The target is a bacterial TfoX N-terminal domain-containing protein.

Target sequence: MIDPDRIARYERLVASNSNFELKGKNMLFTSVNGYMFSQLNKAGELGIRLSKEDGEEFIKTYQSSLFKSYGAVMRGYVVLPDSMLDNTALAAKFLQKSYEFVLSLPPK

Starting nanobody, numbered sequentially along its chain: EVQLVESGGGLVQAGGSLRLSCAASGSISGIAGVGWYRQAPGKQRVVVASIYSSGLIVYSNSVKGRFTISRDNAKNTVYLQMNSLKPEDTAVYYCWLLQRGVPEYWGQGTQVTVSS

Predicted starting complex, target first:
């Protein structure tokens, strides 16, 4: 069971932008135009989808790693570190960047 | 702007019950979540129970099975029924309202004291 504080922090982050909506009940996520761009996994880690270049830079800059869900690496997703969740403005900036990335993809 | 007013706190013996109410007024739109947090002396404010717009209801492990959160949307009121109270439930309880695209709102807090 995911820590209730983690769910609350994720919802706060999503609510920071009126265009985002938290979806799901068993697995919480955000999506737009048929593309998921963030997810809270069973371990309570928050994954965000970025371009290859931005994802590699994010991992290096923030000492992050590839995001896993159900035991499998999710292509294009990086873990948003706990230290960043404590900095809501910074976390919201990267969630916005993730949203913009998936908006640039061909519509499904 | 939203105002949150808590009521129902007080002093109660262990094993007792209290019902907290939080009335919301003002310009309420785009609710993402409502709930209750508590802060014991010298501790962080932590989530007790929450209801999210998705329909998800979450309880902290320490209150699960003893506390029940509910809401009355017609009255813009959220409730916390607290049963089987323990001394470790002693805290200031804060009502919390999360709206999309604006800062979250907090009530002024109501003291709950559970004596042994």
């Amino acid at each position: 069971m995911i820590d209730p504080d983690r769910i609350a922090r994720y919802e706060r982050l999503v609510a920071s932008n009126s265009n985002f909506e938290l979806k799901g009940k068993n697995m919480l996520f955000t999506s737009v135009n048929g593309y998921m761009f963030s997810q809270l996994n069973k371990a309570g880690e928050l994954g965000i989808r970025l371009s290859k270049e931005d994802g590699e830079e994010f991992i290096k800059t923030y000492q992050s790693s590839l995001f896993k869900s159900y035991g499998a690496v999710m292509r294009g997703y990086v873990v948003l570190p706990d230290s960043m969740l404590d900095n809501t403005a910074l976390a919201a900036k990267f969630l916005q960047k993730s949203y913009e990335f998936v908006l640039s993809l061909p519509p499904k | 702007e939203v105002q949150l007013v808590e009521s129902g706190g007080g002093l109660v013996q262990a094993g007792g019950s209290l019902r907290l109410s939080c009335a919301a007024s003002g310009s309420i739109s785009g609710i993402a979540g409502v709930g209750w947090y508590r802060q014991a002396p010298g501790k962080q404010r932590v989530v007790v129970a929450s209801i999210y717009s998705s329909g998800l209801i979450v309880y902290s492990n320490s209150v699960k099975g003893r506390f029940t959160i509910s809401r009355d949307n017609a009255k813009n009121t959220v409730y916390l029924q607290m049963n089987s109270l323990k001394p470790e439930d002693t805290a200031v309880y804060y009502c919390w309202l999360l709206q999309r695209g604006v800062p979250e709102y907090w009530g002024q807090g109501t003291q709950v004291t559970v004596s042994s």

Every structure and outcome described here is computed, and none is measured.

The first mutant, R100->Y in the binder's CDR3, ranks far worse than the starting design. The arginine rests against target S18 and hydrogen-bonds to the backbone of target F20, whereas the tyrosine mutant has no reliable placement. In this background, losing the backbone bond may be costly.

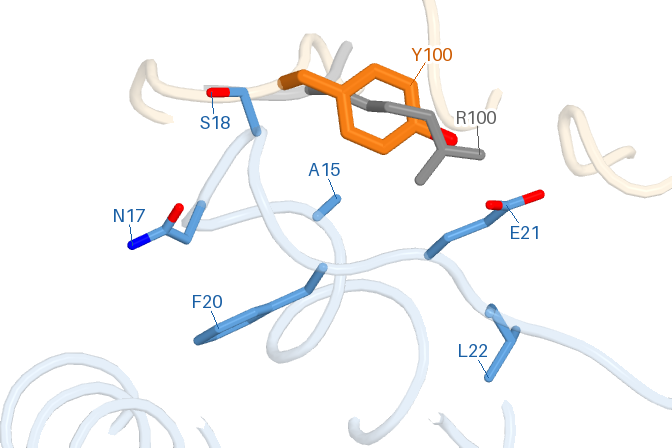
R100->Y near target S18 and F20, with the old side chain in gray, the new one in orange and target residues in blue. In every panel, a dashed line is a polar contact in that particular model; the text counts only contacts that most of the models share.

S54->G + Y59->W, both in CDR2, comes out far behind in the prediction. Binder S54 only grazes target L22, G24 and K25, and Y59 grazes target M1 and P4. The mutant's position is uncertain, and either added flexibility or the larger ring could be responsible.

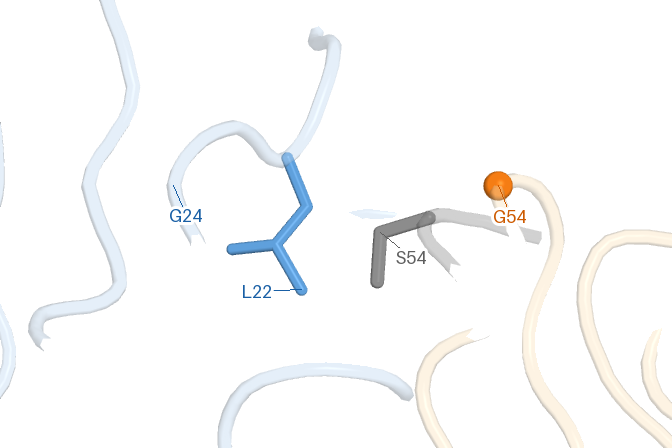
S54->G beside target L22 and G24.

A32->G in CDR1 is predicted to impair binding severely. The alanine merely brushes target E11 and A15, yet without its methyl group no dependable complex emerges. Such light contacts do not explain so large an effect.

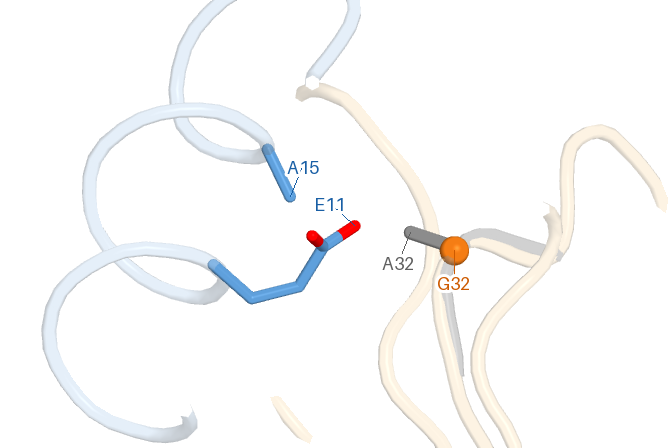
A32->G laid onto the earlier pose, near target E11 and A15.

With V58->I + G101->L, the design ranks far worse and finds no clear pose. Binder V58 lies against target P4 and I7, while G101 makes a backbone-to-backbone hydrogen bond with target A15. So close an approach may leave no room for leucine, although the isoleucine could also contribute.

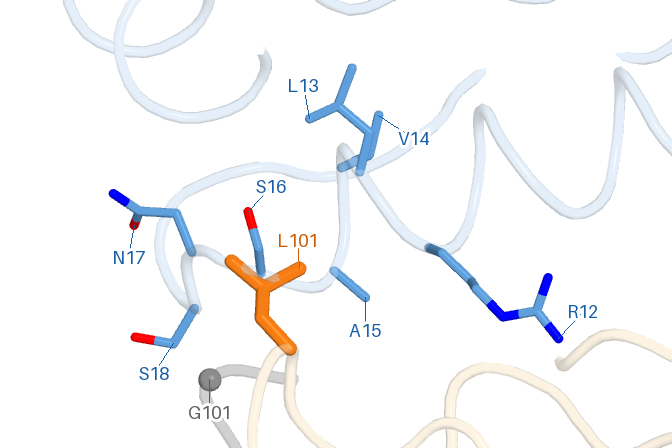
G101->L laid onto the earlier pose, along target R12 to S18.

The charge reversal E104->K in CDR3 also falls far behind in the prediction. The glutamate leans on target R12 and forms a salt bridge with it. Lysine would put like charges together, which probably explains why the mutant docks unconvincingly.

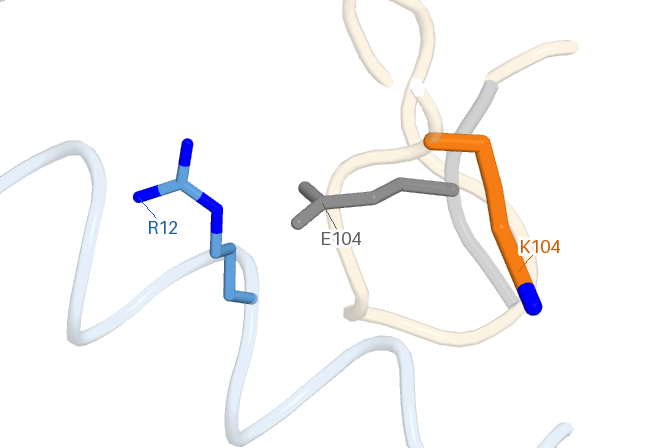
E104->K laid onto the earlier pose, beside target R12.

S54->E ranks far worse, leaving the binding mode unresolved. The serine sits at the edge of the target loop bearing L22, G24 and K25. Despite the nearby lysine, a long, charged side chain seems to fit poorly here.

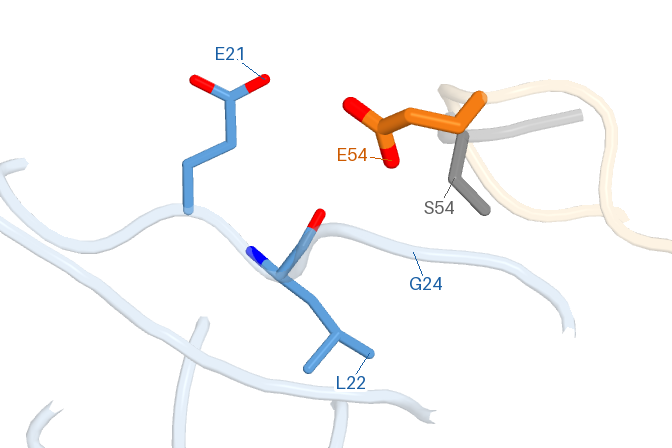
S54->E laid onto the earlier pose, near target E21, L22 and G24.

E104->Q is predicted to impair binding, though less drastically than lysine. Glutamine keeps the shape of glutamate but cannot form the salt bridge to target R12, and the pose becomes doubtful. The charge itself appears to matter.

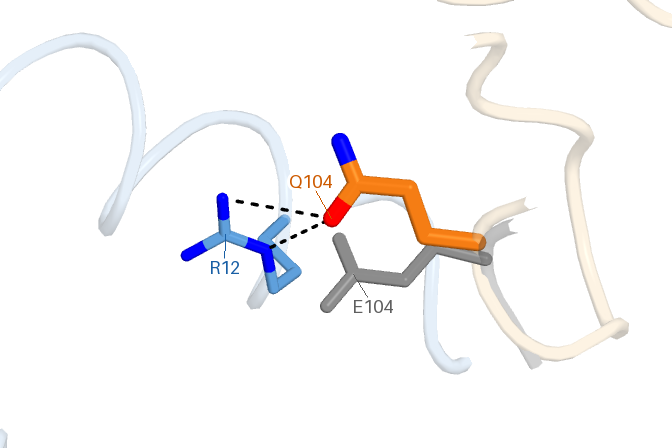
E104->Q beside target R12.

S54->N ranks better than the start and becomes the current lead. Where serine only skims the target loop, asparagine hydrogen-bonds to the backbone of target G24. Its neutral amide, longer than serine's side chain and shorter than glutamate's, seems to have a suitable reach.

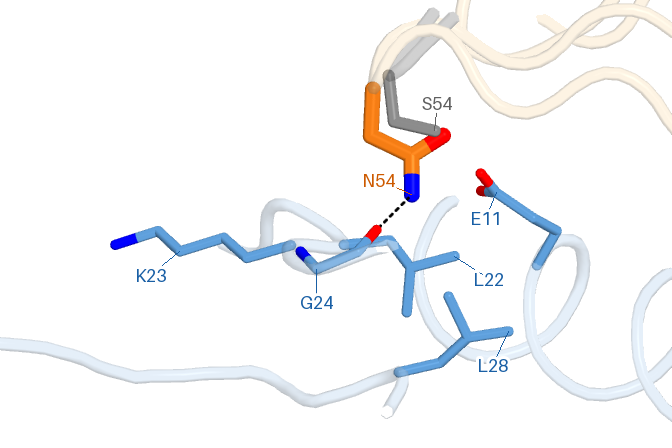
S54->N near target L22, K23 and G24.

Adding A32->V + L98->F puts the mutant far behind the current lead in the prediction. Binder L98 fits against E11, R12 and A15 on the target helix, with A32 close to the same patch. No trustworthy pose remains, and either enlargement might crowd the helix.

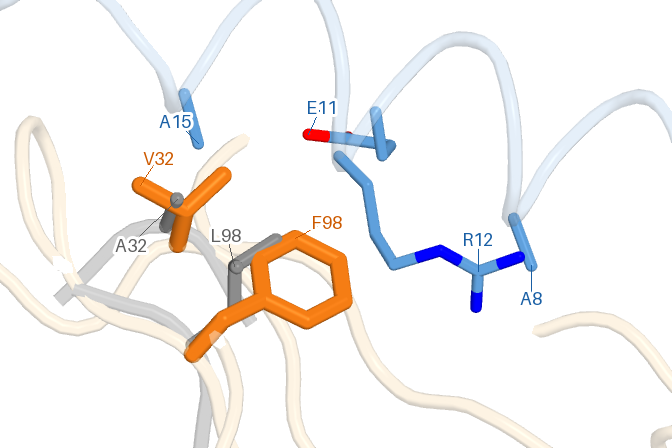
A32->V + L98->F near target A8, E11, R12 and A15.

A32->N alone ranks far worse. Alanine's faint contacts with target E11 and A15 give way to an ill-defined complex. Since glycine also fares badly, this position may need a small side chain that supports the loop's shape.

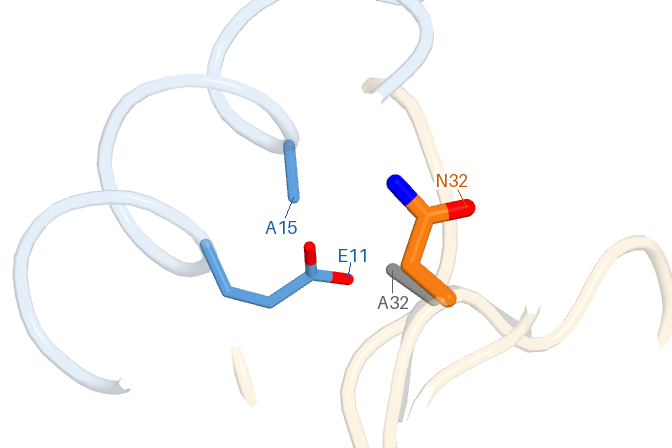
A32->N near target E11 and A15.

G30->N + R100->Y is predicted to improve binding, and both replacements join N54 in the current lead. Binder position 30 has no lasting target contact before or after. Where R100 lies against target S18, the tyrosine covers V14, A15 and S18 and hydrogen-bonds to E11. Elsewhere, binder A32 settles against target E11, binder S53 hydrogen-bonds to that glutamate, and binder Y52 reaches target A8. Because the same tyrosine fares badly in the starting design, its value apparently depends on N54, N30 or both.

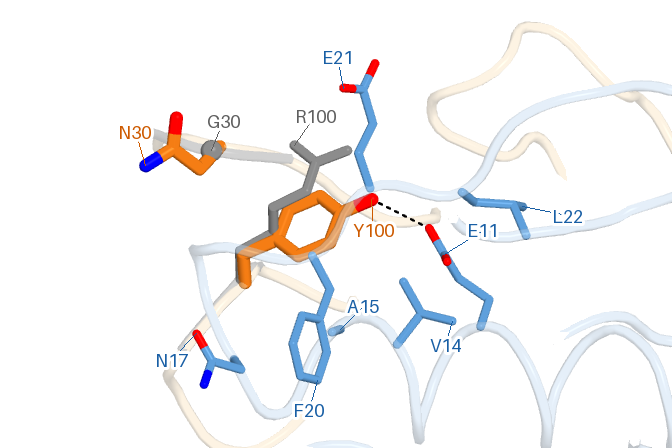
G30->N + R100->Y, with target E11, V14, A15 and F20.

G55->I + L56->N in CDR2 ranks far worse, with no settled pose. Binder G55 lightly touches target K25, and L56 makes a nonpolar contact with target L28. A branched residue may strain the turn, or the amide may spoil the leucine pairing; the two effects cannot be separated.

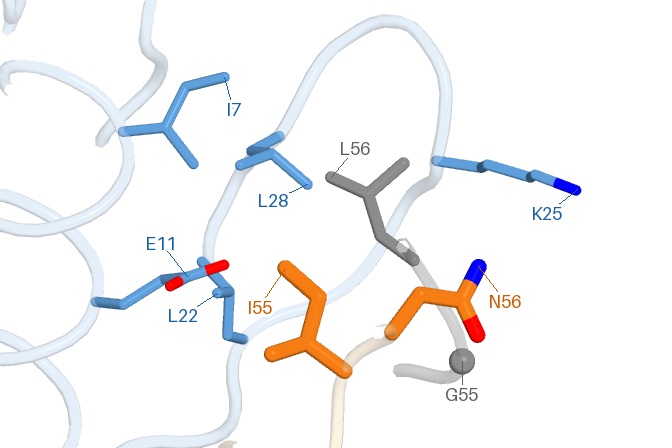
G55->I + L56->N near target K25 and L28.

For E104->L, the prediction is sharply impaired binding and an uncertain placement. Leucine could still lie along target R12 but cannot answer its charge, which again points to the salt bridge.

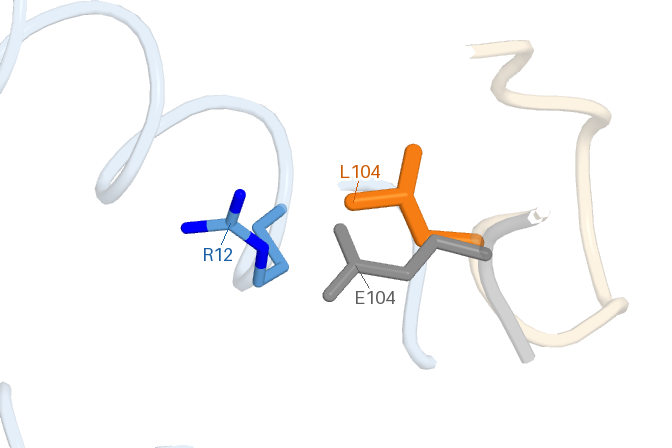
E104->L laid onto the earlier pose, beside target R12.

L56->Y comes out far behind in the prediction. The leucine nestles against target L28, while the tyrosine mutant cannot be placed with assurance. A larger, rigid ring probably suits this spot less well than a compact aliphatic group.

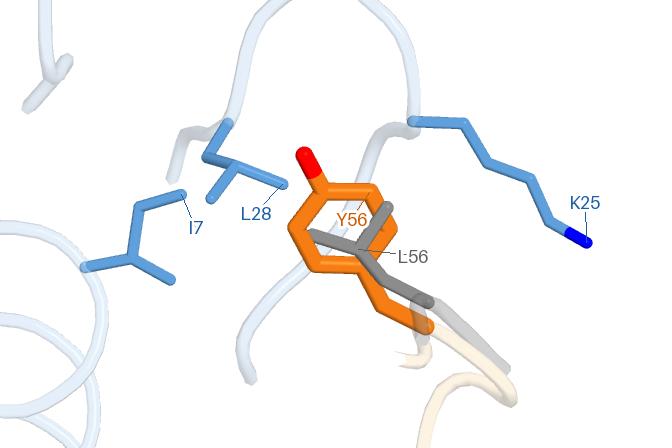
L56->Y near target I7, K25 and L28.

Y100->H ranks worse than the current lead. Histidine stays against target A15 and S18 but gives up the contact with V14 and the hydrogen bond to E11. Binder S53 loses its own bond to E11 too. The smaller ring seems to fill the site only partly.

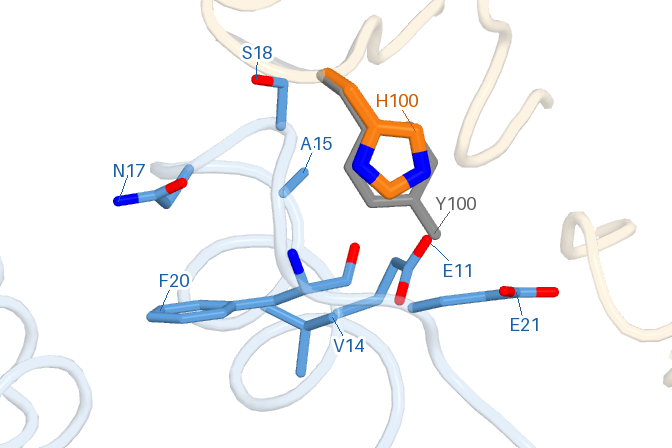
Y100->H near target E11, V14, A15 and S18.

Y100->L is predicted to impair binding greatly. No credible pose replaces the one in which tyrosine spans target V14, A15 and S18. Alongside the milder loss with histidine, this suggests that a flat ring serves better here than hydrophobicity alone.

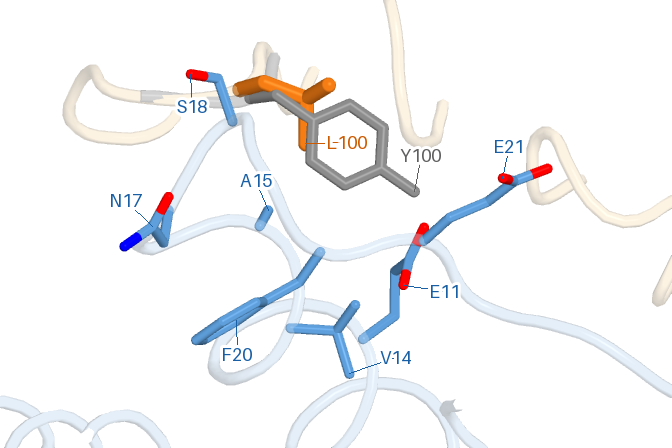
Y100->L laid onto the earlier pose, near target V14, A15 and S18.

The mutant Y59->D + E104->H ranks far worse, and its orientation is unclear. Binder Y59 has only a glancing contact with target P4, whereas E104 pairs with target R12. Given the other results at 104, losing that charge is a likely cause, though aspartate may add to the harm.

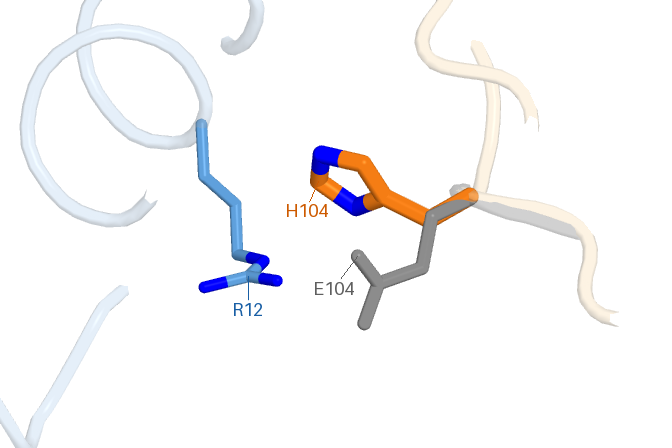
E104->H laid onto the earlier pose, beside target R12.

G33->A in CDR1 comes out ahead in the prediction and is carried into the current lead. Glycine has no persistent target contact, and alanine only just reaches target E11. However, binder Y52 now meets target L22 and binder W96 meets target A8, while Y100 loses its hydrogen bond to target E11. The methyl group may act indirectly, by stiffening the loop or shifting its neighbours.

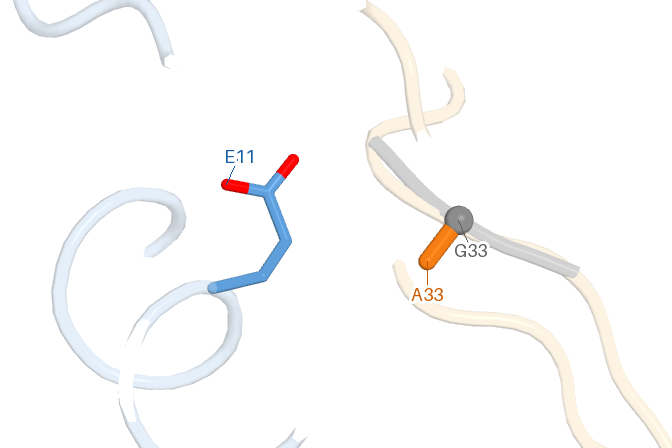
G33->A beside target E11.

Y52->E ranks far worse. The tyrosine lies across target I7, A8, E11 and L22 and hydrogen-bonds to the A8 backbone. With glutamate, the binder takes a different pose, in which E52 forms a salt bridge with target K42 and touches target Y70. The new ion pair apparently cannot make up for the ring's broad coverage.

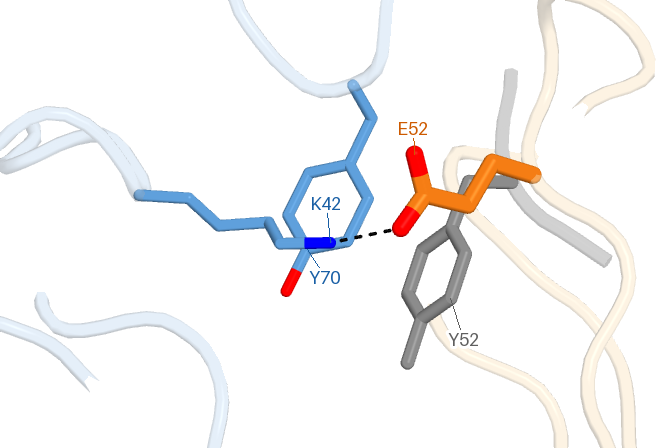
Y52->E near target K42 and Y70, with the old binder laid onto the new pose.

The best design overall carries G30->N + G33->A + S54->N + R100->Y. It ranks far better than the start, and its interface is predicted with confidence.

Final sequence: EVQLVESGGGLVQAGGSLRLSCAASGSISNIAAVGWYRQAPGKQRVVVASIYSNGLIVYSNSVKGRFTISRDNAKNTVYLQMNSLKPEDTAVYYCWLLQYGVPEYWGQGTQVTVSS

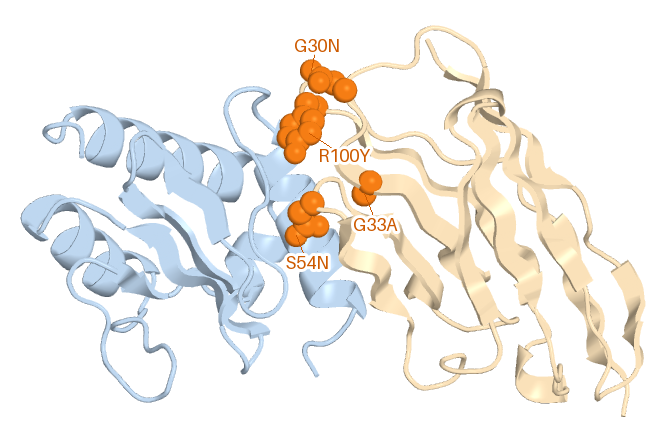
The final complex, with the target in pale blue, the binder in pale orange and side chains that differ from the start as orange spheres.

The predictions favor a binder that covers the target helix from P4 to A15 and holds the loop that follows. Target R12 calls for a negative charge at binder 104, supported by Y37, W96 and L98. Binder Y52 spans helix and loop, S53 hydrogen-bonds to target E11, and the G101 backbone bonds to target A15. Tyrosine is preferred at 100 once N30 and N54 are present, probably more for its ring than for its hydrogen bond. A short amide at 54 reaches the target G24 backbone, while aliphatic V47, V58 and L56 cover target P4, I7 and L28. Alanine is favored at both 32 and 33.

The predictions disfavor a neutral or positive residue at 104, glutamate at 52 or 54, tyrosine at 56, leucine or histidine at 100, and shrinking or enlarging A32. Added bulk at 55, 58, 98 or 101 and changes to Y59 are suspect, but appear only in paired replacements.